Engineer: Let's start with the target, a DUF985 domain-containing protein, and the 70-residue minibinder docked against it.
Target sequence: MHPTAAALIRSLDLAPHPEGGHYRRIHASARQVTDNGQTRPAMTAIRFLLSAGECSAWHRVDAEETWHWQLGDALELLIYDTCTEQVQRVIVDAAERGEPMHVVPAGCWQAARSLGDFTLAGCTVSPGFVWEGFALLDKASPLAARLATLLPR
Starting binder sequence: MKRKLTRAERRRAKAYQIRMITFLIEAAQNLIESYETGNLRGKPMSRESRVELASLRRAIKMHTRRLEAL

Here is the predicted structure of the unmutated complex.
């Protein structure tokens, strides 16, 4: 692991995430909203770190998730829409090199990796993230097989 | 329009769902343990950590019910 990434994990108190990488929830709105009968924070935010050799595995969130580039190397964000069966590739980076902010629509599958030593990002979710709305893609599923054929990895 | 799934195809789809649900339960349990172990080492539990843990526990409850319904 790159020394700067290791230092950030310690100083920002980041924990392993089930999708891969390390995270810390830094905000959950006190203001609540009701979405499809579920009461949840109006917004949540995390710090999220991906090192070289790690990835954010294919996952899905039932709300809009925005990736905000903060520090380090460029991040490759892949978005798969089950309705269109298309993969979109976004380079999340400083504004002069890529998109510093990109919104993933609710219900799309997404995956990410750092294109260098590490990437630190902010991820905001609105309405706020709840683990009930989080899903990981089973690597043995038919969809995972299709995503492998659509992508270089 | 779409052809009906064979018995074998239905079994495979159910098996995939069981594996995915089981993995999410285990991942949530491991993350709860990580939070509780870290907080017990003398760090006070922040409001954000308490919200996170509550969400993880609700997700385990929901996924357990999904598994039982299969």
């Amino acid at each position: 692991m790159h020394p700067t990434a290791a230092a950030l994990i310690r100083s920002l108190d980041l924990a392993p995430h089930p999708e891969g990488g390390h995270y810390r929830r830094i905000h959950a709105s006190a203001r609540q909203v009701t979405d499809n009968g579920q009461t949840r924070p109006a917004m949540t935010a995390i710090r999220f770190l991906l090192s070289a050799g790690e990835c954010s595995a294919w996952h899905r969130v039932d709300a809009e998730e925005t990736w905000h580039w903060q520090l380090g190397d460029a991040l490759e964000l892949l978005i798969y829409d089950t309705c269109t069966e298309q993969v979109q590739r976004v380079i999340v980076d400083a504004a002069e090199r890529g998109e510093p902010m990109h919104v993933v629509p609710a219900g799309c599958w997404q995956a990410a990796r750092s294109l260098g030593d590490f990437t630190l990002a902010g991820c905001t979710v609105s309405p706020g993230f709840v683990w009930e709305g989080f899903a990981l893609l089973d690597k043995a599923s038919p969809l995972a097989a299709r995503l492998a054929t659509l992508l270089p990895r | 329009m779409k052809r009906k799934l064979t018995r074998a195809e239905r079994r495979r789809a159910k098996a995939y769902q069981i594996r995915m649900i089981t993995f999410l339960i285990e991942a949530a349990q491991n993350l709860i343990e990580s939070y509780e172990t870290g907080n017990l080492r003398g760090k006070p539990m922040s409001r954000e950590s308490r919200v996170e843990l509550a969400s993880l526990r609700r997700a385990i409850k929901m996924h357990t019910r999904r598994l039982e319904a299969l």
How does the starting design sit?

Analyst: As two helices joined by a loop. The first helix lies over the target's P18 and its 134–141 stretch, with Y16, F23, L24, A27 and L31 supplying most of the packing. The second runs beside target strand residues Y23 to A28 and reaches W131 and E132. There, binder R47 hydrogen-bonds to the backbone of A28, E52 pairs with R25, and R58 pairs with E132. In the loop, K43 forms a salt bridge with D13. Every structure and binding effect we discuss is computed; none has been measured.

Engineer: Would F23W/A59D strengthen how the binder grips the target?

Analyst: No, it is predicted to weaken the grip severely. In the template, F23 on the first helix packs on L136, and A59 on the second packs on W131 and E132. The mutant has no reliable placement for either new side chain. One likely problem is D59, which brings negative charge towards E132, but the pair doesn't separate the two edits. The template stays.

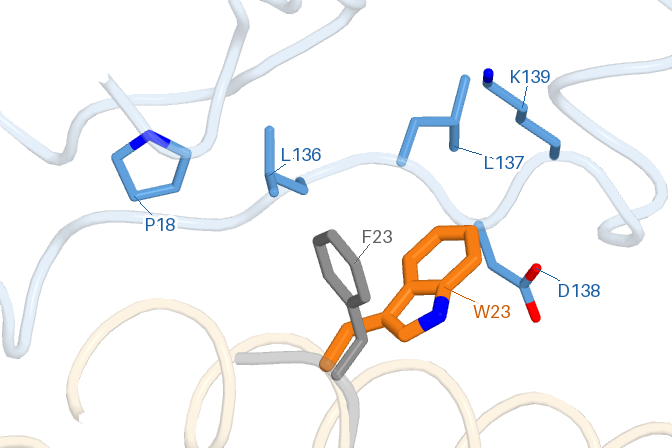
F23W, with the old side chain in gray, the new one in orange and target residues including P18, L136 and D138 in blue. Each close-up shows one of several predicted models, with close polar atoms joined by dashes; some don't hold up in repeat predictions, and the text doesn't count them.

Engineer: Is binding impaired by E48L/E52M, both on the second helix?

Analyst: Yes, badly impaired, by the predictions. E48 packs on I26 and H27. E52 does more: it hydrogen-bonds to Y23 and W131 and forms a salt bridge with R25. Neither replacement settles into a dependable position. Leucine and methionine carry no charge, so the loss of the R25 salt bridge probably contributes. The starting design remains the template.

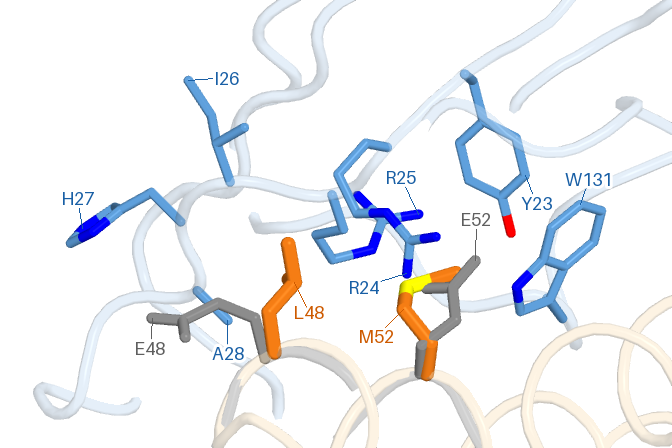
E48L and E52M laid onto the earlier design's pose, near target residues R25, I26, H27 and W131.

Engineer: Is the binder a worse binder after E52D/A59G than the template is?

Analyst: Yes, it is expected to bind worse, though the drop is less severe than the previous two. E52 has the R25 salt bridge and the hydrogen bonds to Y23 and W131; A59 packs on W131 and E132. The model can't fix either new residue with confidence. D52 keeps the acid, so the glycine may be the costlier edit, since it removes the small side chain at 59. That is only a suspicion from a double mutant, which is dropped.

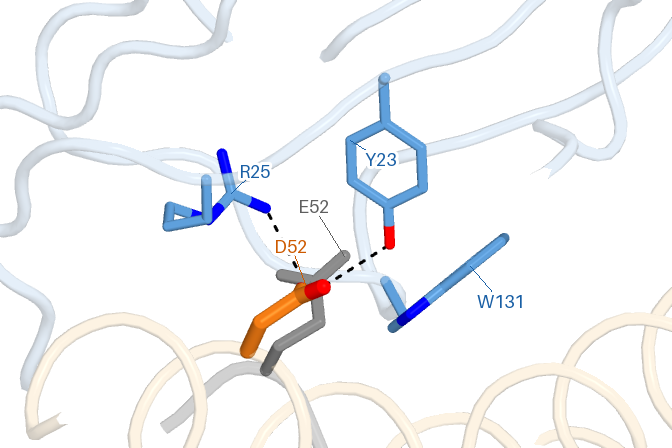
E52D beside target residues Y23, R25 and W131.

Engineer: Should N39Q/E52D go into the affinity-maturation round?

Analyst: Yes; it is predicted to boost binding. Position 39, in the loop, has no steady target contact before or after. D52 keeps the hydrogen bonds to Y23 and W131 and the salt bridge with R25, but gives up packing on Y23 and W131. Nearby, S55 also loses its packing on W131. The shorter acid evidently can still serve R25, but the contacts don't show where the gain comes from, and either edit could be responsible. This mutant becomes the template.

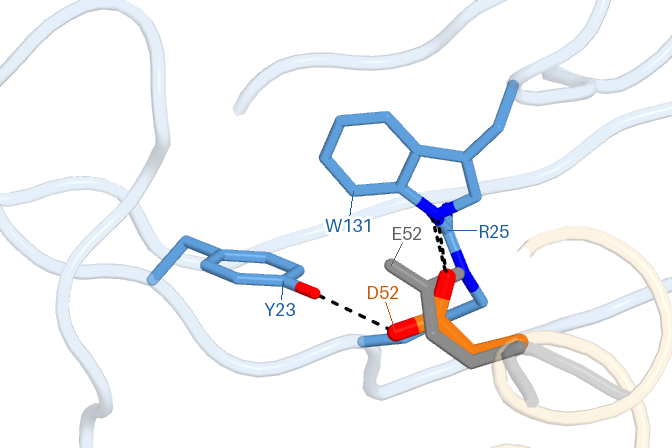
E52D in this mutant, with target residues Y23, R25 and W131.

Engineer: Does the L31M/L56Y variant bind the target more tightly than the template does?

Analyst: No, far less tightly, according to the predictions. L31, on the first helix, packs on P18, Y23 and W131; L56, on the second, also packs on W131. So both edits alter the greasy surroundings of that tryptophan, and neither new side chain lands convincingly. A plausible reason is that these leucines already fit their space, and a different shape disturbs it. The template is unchanged.

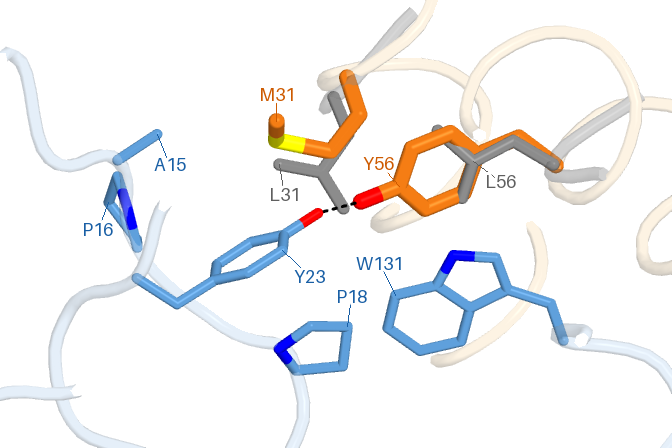
L31M and L56Y around target residues P18, Y23 and W131.

Engineer: Would R47I/R58Q strengthen how the binder grips the target?

Analyst: No, a much weaker grip is predicted. Both arginines are on the second helix. R47 hydrogen-bonds to the backbone of A28, while R58 packs on E132 and forms a salt bridge with it. The mutant offers no trustworthy contacts at either site. Isoleucine's side chain cannot hydrogen-bond and glutamine has no charge, so both anchors are probably compromised. We keep the template.

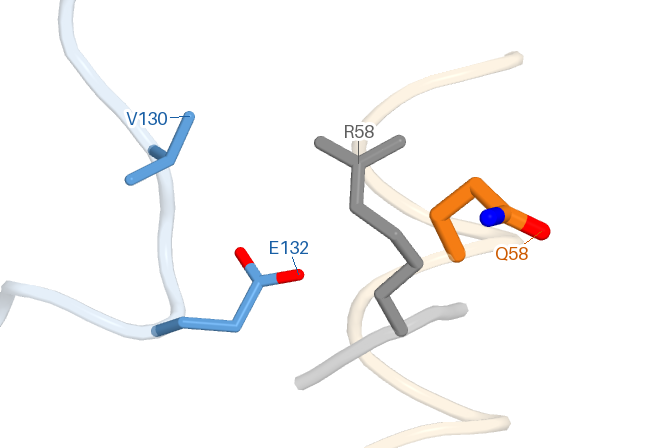
R58Q beside target residues V130 and E132.

Engineer: Is binding impaired by R47T/R58I, at the same two positions?

Analyst: Yes, heavily impaired in the predictions. The contacts at stake are again R47 with the A28 backbone and R58 with E132. Neither threonine nor isoleucine finds a well-defined place. Threonine is polar but much shorter than arginine, and isoleucine can't pair with an acid, so the likely explanation is the same loss of anchoring. This mutant is set aside too.

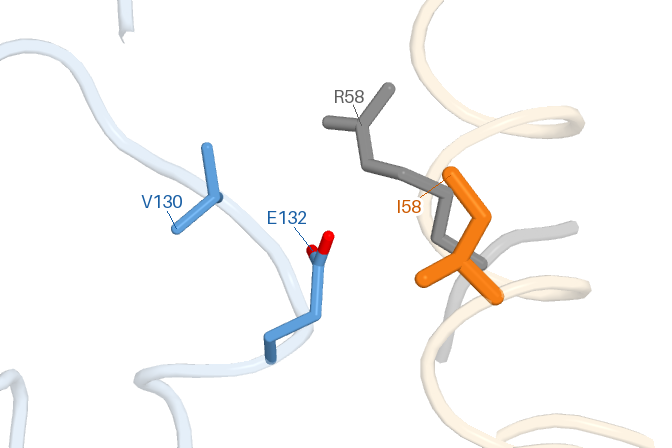
R58I beside target residues V130 and E132.

Engineer: Is the binder a worse binder after L31Y/S55W than the template is?

Analyst: Yes, it is predicted to bind far worse. L31 fills the space beside P18, Y23 and W131. S55, on the second helix, hydrogen-bonds to the backbone of W131 and to E132. Both edits insert large aromatic rings, and the model cannot seat them reliably. Crowding near W131 is a reasonable inference, though the test can't say which ring does more harm. The template holds.

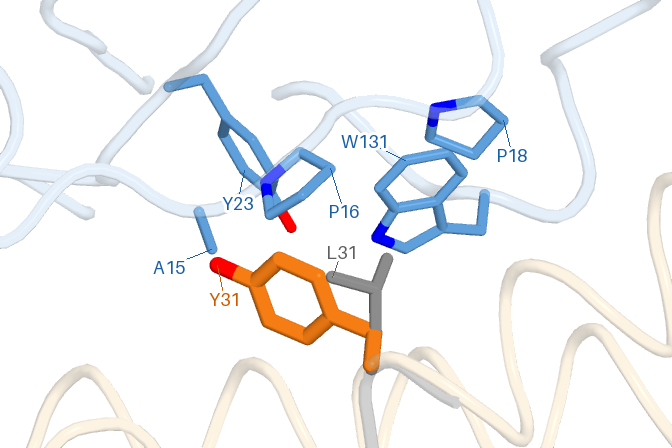
L31Y laid onto the earlier design's pose, near target residues P18, Y23 and W131.

Engineer: Should K43A/S46R, both in the loop, go into the affinity-maturation round?

Analyst: No; it is predicted to undermine binding severely. K43 has a salt bridge with the target's D13 but also sits close to R24, a like charge. S46 only grazes R24. In the mutant, neither residue has a position worth trusting. K43A gives up the charge that pairs with D13, while S46R adds a positive charge near R24; repulsion there is a likely factor. The edits go no further.

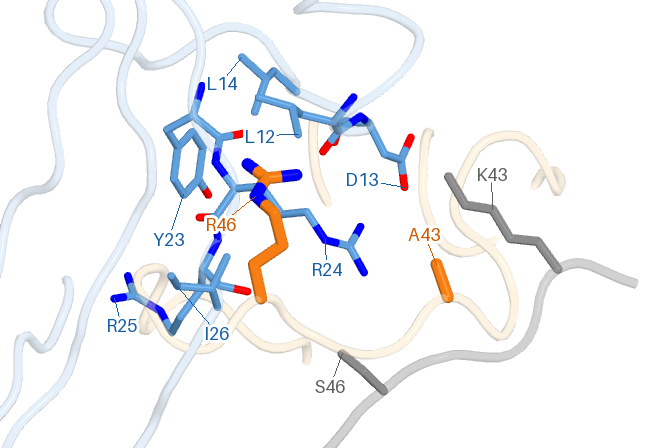
K43A and S46R laid onto the earlier design's pose, near target residues D13 and R24.

Engineer: Does the R47H/S55T variant bind the target more tightly than the template does?

Analyst: No, much less tightly, by prediction. R47 supplies the hydrogen bond to the A28 backbone, and S55 supplies those to the W131 backbone and E132. No clear contacts emerge for the histidine or the threonine. Threonine keeps serine's hydroxyl but adds bulk, so tight space at 55 is one possible reason; the change at 47 is another. The template stays in place.

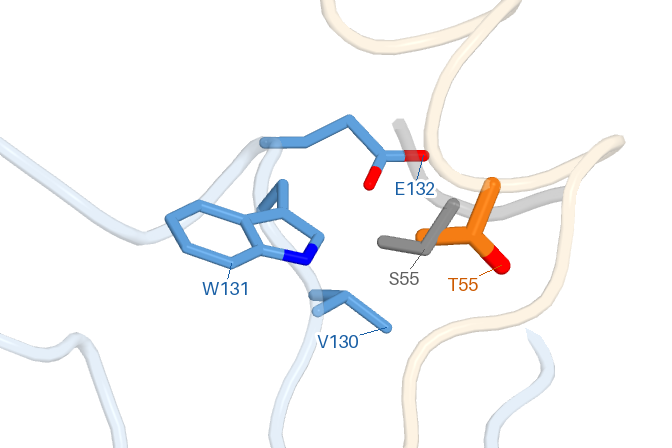
S55T laid onto the earlier design's pose, with target residues V130, W131 and E132.

Engineer: Would R47K/R58F strengthen how the binder grips the target?

Analyst: No, it is expected to weaken the grip greatly. K47 keeps a positive charge where R47 bonds to the A28 backbone, while F58 replaces the arginine paired with E132. Both new side chains are left without a confident placement. Losing the charge opposite E132 probably hurts, and lysine at 47 evidently doesn't rescue the pair. The mutant is discarded.

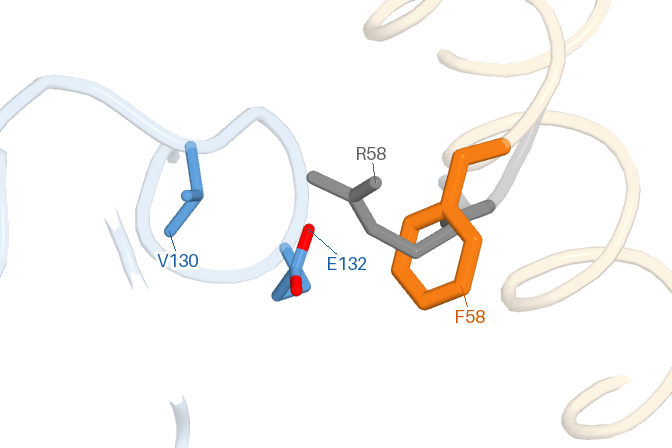
R58F beside target residues V130 and E132.

Engineer: Is binding impaired by S46K alone?

Analyst: Yes, severely impaired in the predictions. In the template, S46 makes only marginal contact with the target's R24, yet this single edit leaves K46 without a credible pose. Because nothing else changes, the loss belongs to the lysine. Like-charge repulsion from R24 is the simplest inference. Serine is retained.

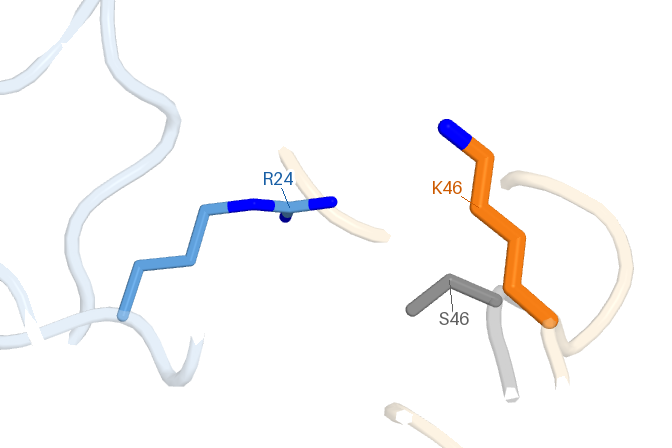
S46K laid onto the earlier design's pose, beside target residue R24.

Engineer: Is the binder a worse binder after R47L/L56F than the template is?

Analyst: Yes, it is predicted to bind far worse. R47 holds the A28 backbone through a hydrogen bond, and L56 packs on W131. Neither replacement can be positioned with assurance. Leucine's side chain has no polar group to renew that hydrogen bond, which probably matters; whether phenylalanine adds to the damage is unresolved. The template carries on.

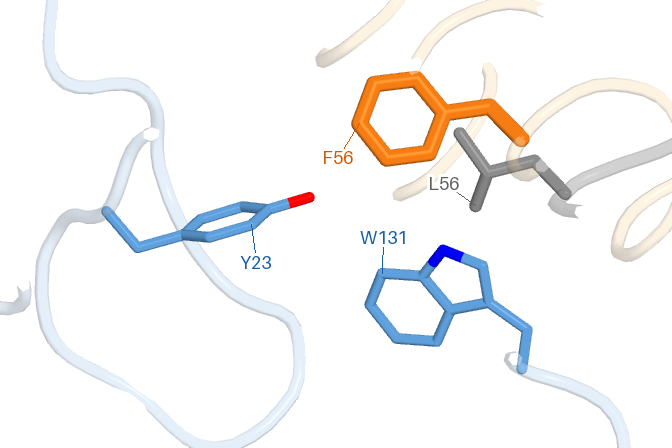
L56F beside target residues Y23 and W131.

Engineer: Should D52A/M62F go into the affinity-maturation round?

Analyst: No; the predictions have it undermining binding badly. D52 hydrogen-bonds to Y23 and W131 and forms a salt bridge with R25. M62, further along the same helix, packs on E132. The mutant yields no firm contacts for either replacement. Alanine can't reproduce the acid's salt bridge, a likely cost, while the effect of F62 can't be separated. D52 and M62 both remain.

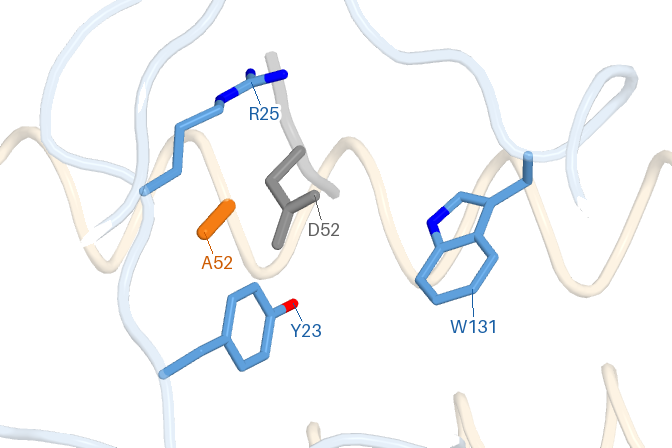
D52A beside target residues Y23, R25 and W131.

Engineer: Does the F23V/V51I variant bind the target more tightly than the template does?

Analyst: Yes, it is predicted to bind more tightly. On the first helix, F23 packs on P18 and L136, whereas V23 only brushes L136. On the second, I51 keeps V51's packing on A28. The visible contacts shrink at one position and hold at the other, so they don't explain the gain. Perhaps the slightly larger isoleucine fills its space better, but the edits aren't separated. Both are carried forward in a new template.

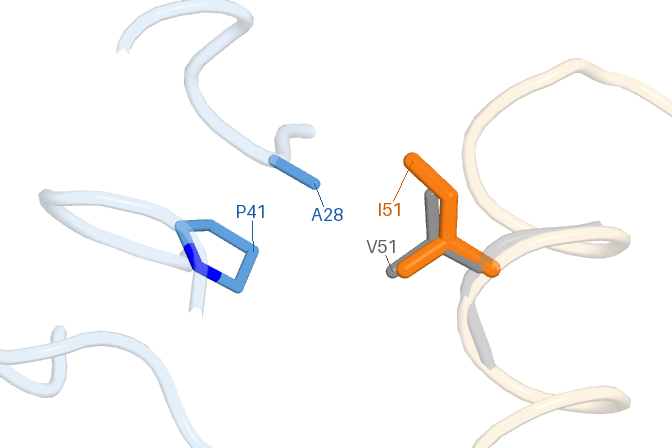
V51I beside target residues A28 and P41.

Engineer: Would S49D strengthen how the binder grips the target?

Analyst: Yes, a stronger grip is predicted. S49, near the start of the second helix, scarcely meets R24; D49 forms a salt bridge with it. This is a single edit, so the credit is its own, and the new pairing of opposite charges is the likely reason. S49D joins the template.

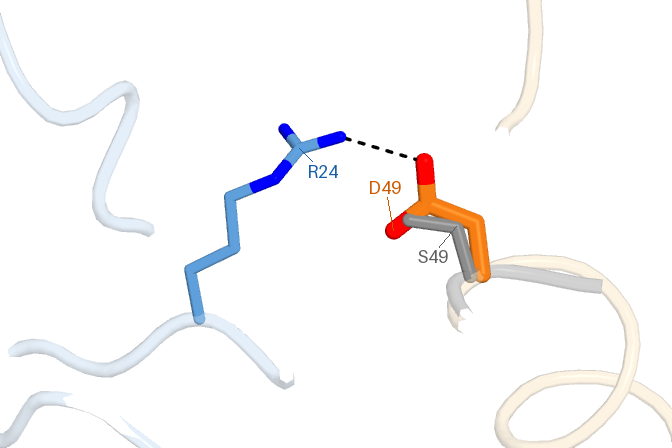
S49D beside target residue R24.

Engineer: Is binding impaired by L24M?

Analyst: Yes, impaired, by a plain but not drastic margin in the predictions. M24, on the first helix, still packs on F134 and L136, just as L24 does. Elsewhere, K43 gains packing on D13 and moves out of R24's close range, while I51 loses its packing on A28. That lost contact may contribute, but the changes are mixed and don't settle the matter. L24 is kept.

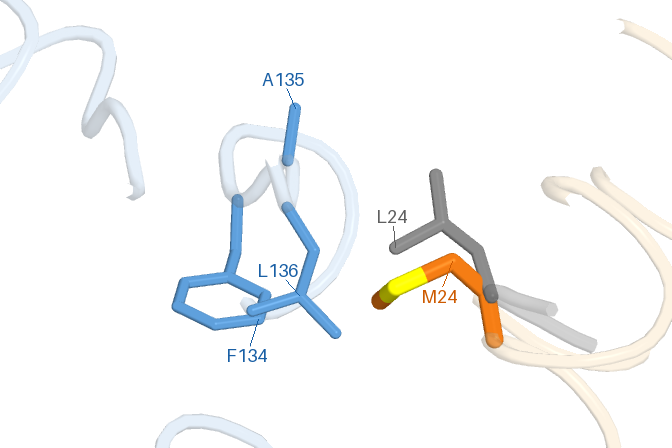
L24M beside target residues F134, A135 and L136.

Engineer: Is the binder a worse binder after E33A/E36T than the template is?

Analyst: No, it is predicted to bind far better. Neither position, late in the first helix, has a steady target contact before or after. Instead, the whole pose shifts. Y16 gains a hydrogen bond to the backbone of L136 and packs on it, as does R19. In exchange, Y16 leaves S141, R19 loses its salt bridge with D138, and L24 loses F134. The benefit is presumably indirect, but the contacts don't reveal why these edits cause the shift or which matters more. Both are adopted.

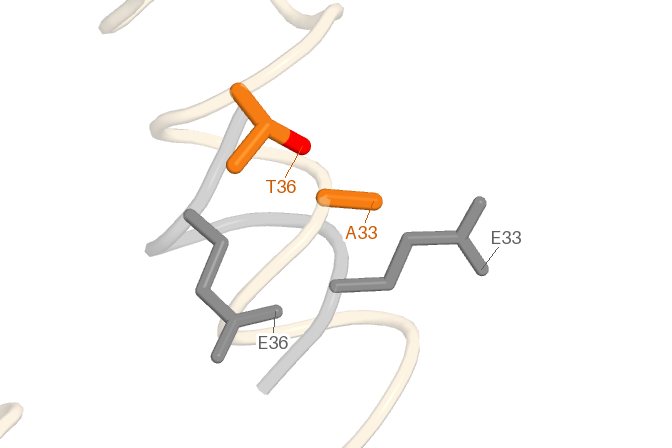
E33A and E36T, with the old binder laid onto the new pose and no target residue close enough to be drawn.

Engineer: Which design stands as the overall best?

Analyst: That last mutant, predicted to bind far better than the starting design. It carries F23V, E33A, E36T, N39Q, S49D, V51I and E52D.
Final binder sequence: MKRKLTRAERRRAKAYQIRMITVLIEAAQNLIASYTTGQLRGKPMSREDRIDLASLRRAIKMHTRRLEAL

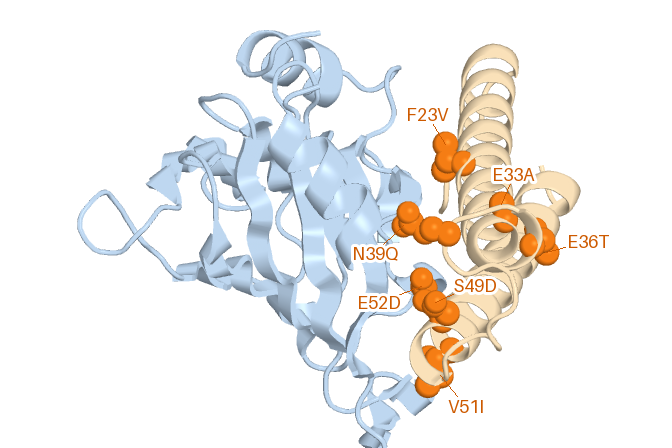
The whole final complex, with the target in pale blue, the binder in pale orange and the side chains changed from the start as orange spheres.

Engineer: What does this target want from a binder?

Analyst: The predictions favor acids on the second helix facing the target's arginines: D49 for R24, shown by a single edit, and D52 for R25. Replacing the acid at 52 with methionine or alanine fails, though always alongside another edit. Keep added positive charge away from R24: S46K alone is ruinous, and S46R fails in a pair.

The predictions also favor arginine at 47, for the A28 backbone, and at 58, for E132. Every substitute tried there loses, but always in combination, so their separate costs are unknown. Around W131, leucine at 31 and 56, serine at 55 and alanine at 59 look best left alone, with the same caution. On the first helix, L24 is preferred to methionine, and Y16 and R19 help cover L136. Valine at 23 is acceptable alongside isoleucine at 51.

Finally, residues that don't touch the target still deserve attention: E33A/E36T brings a large predicted gain through a shifted pose, for reasons the contacts leave open.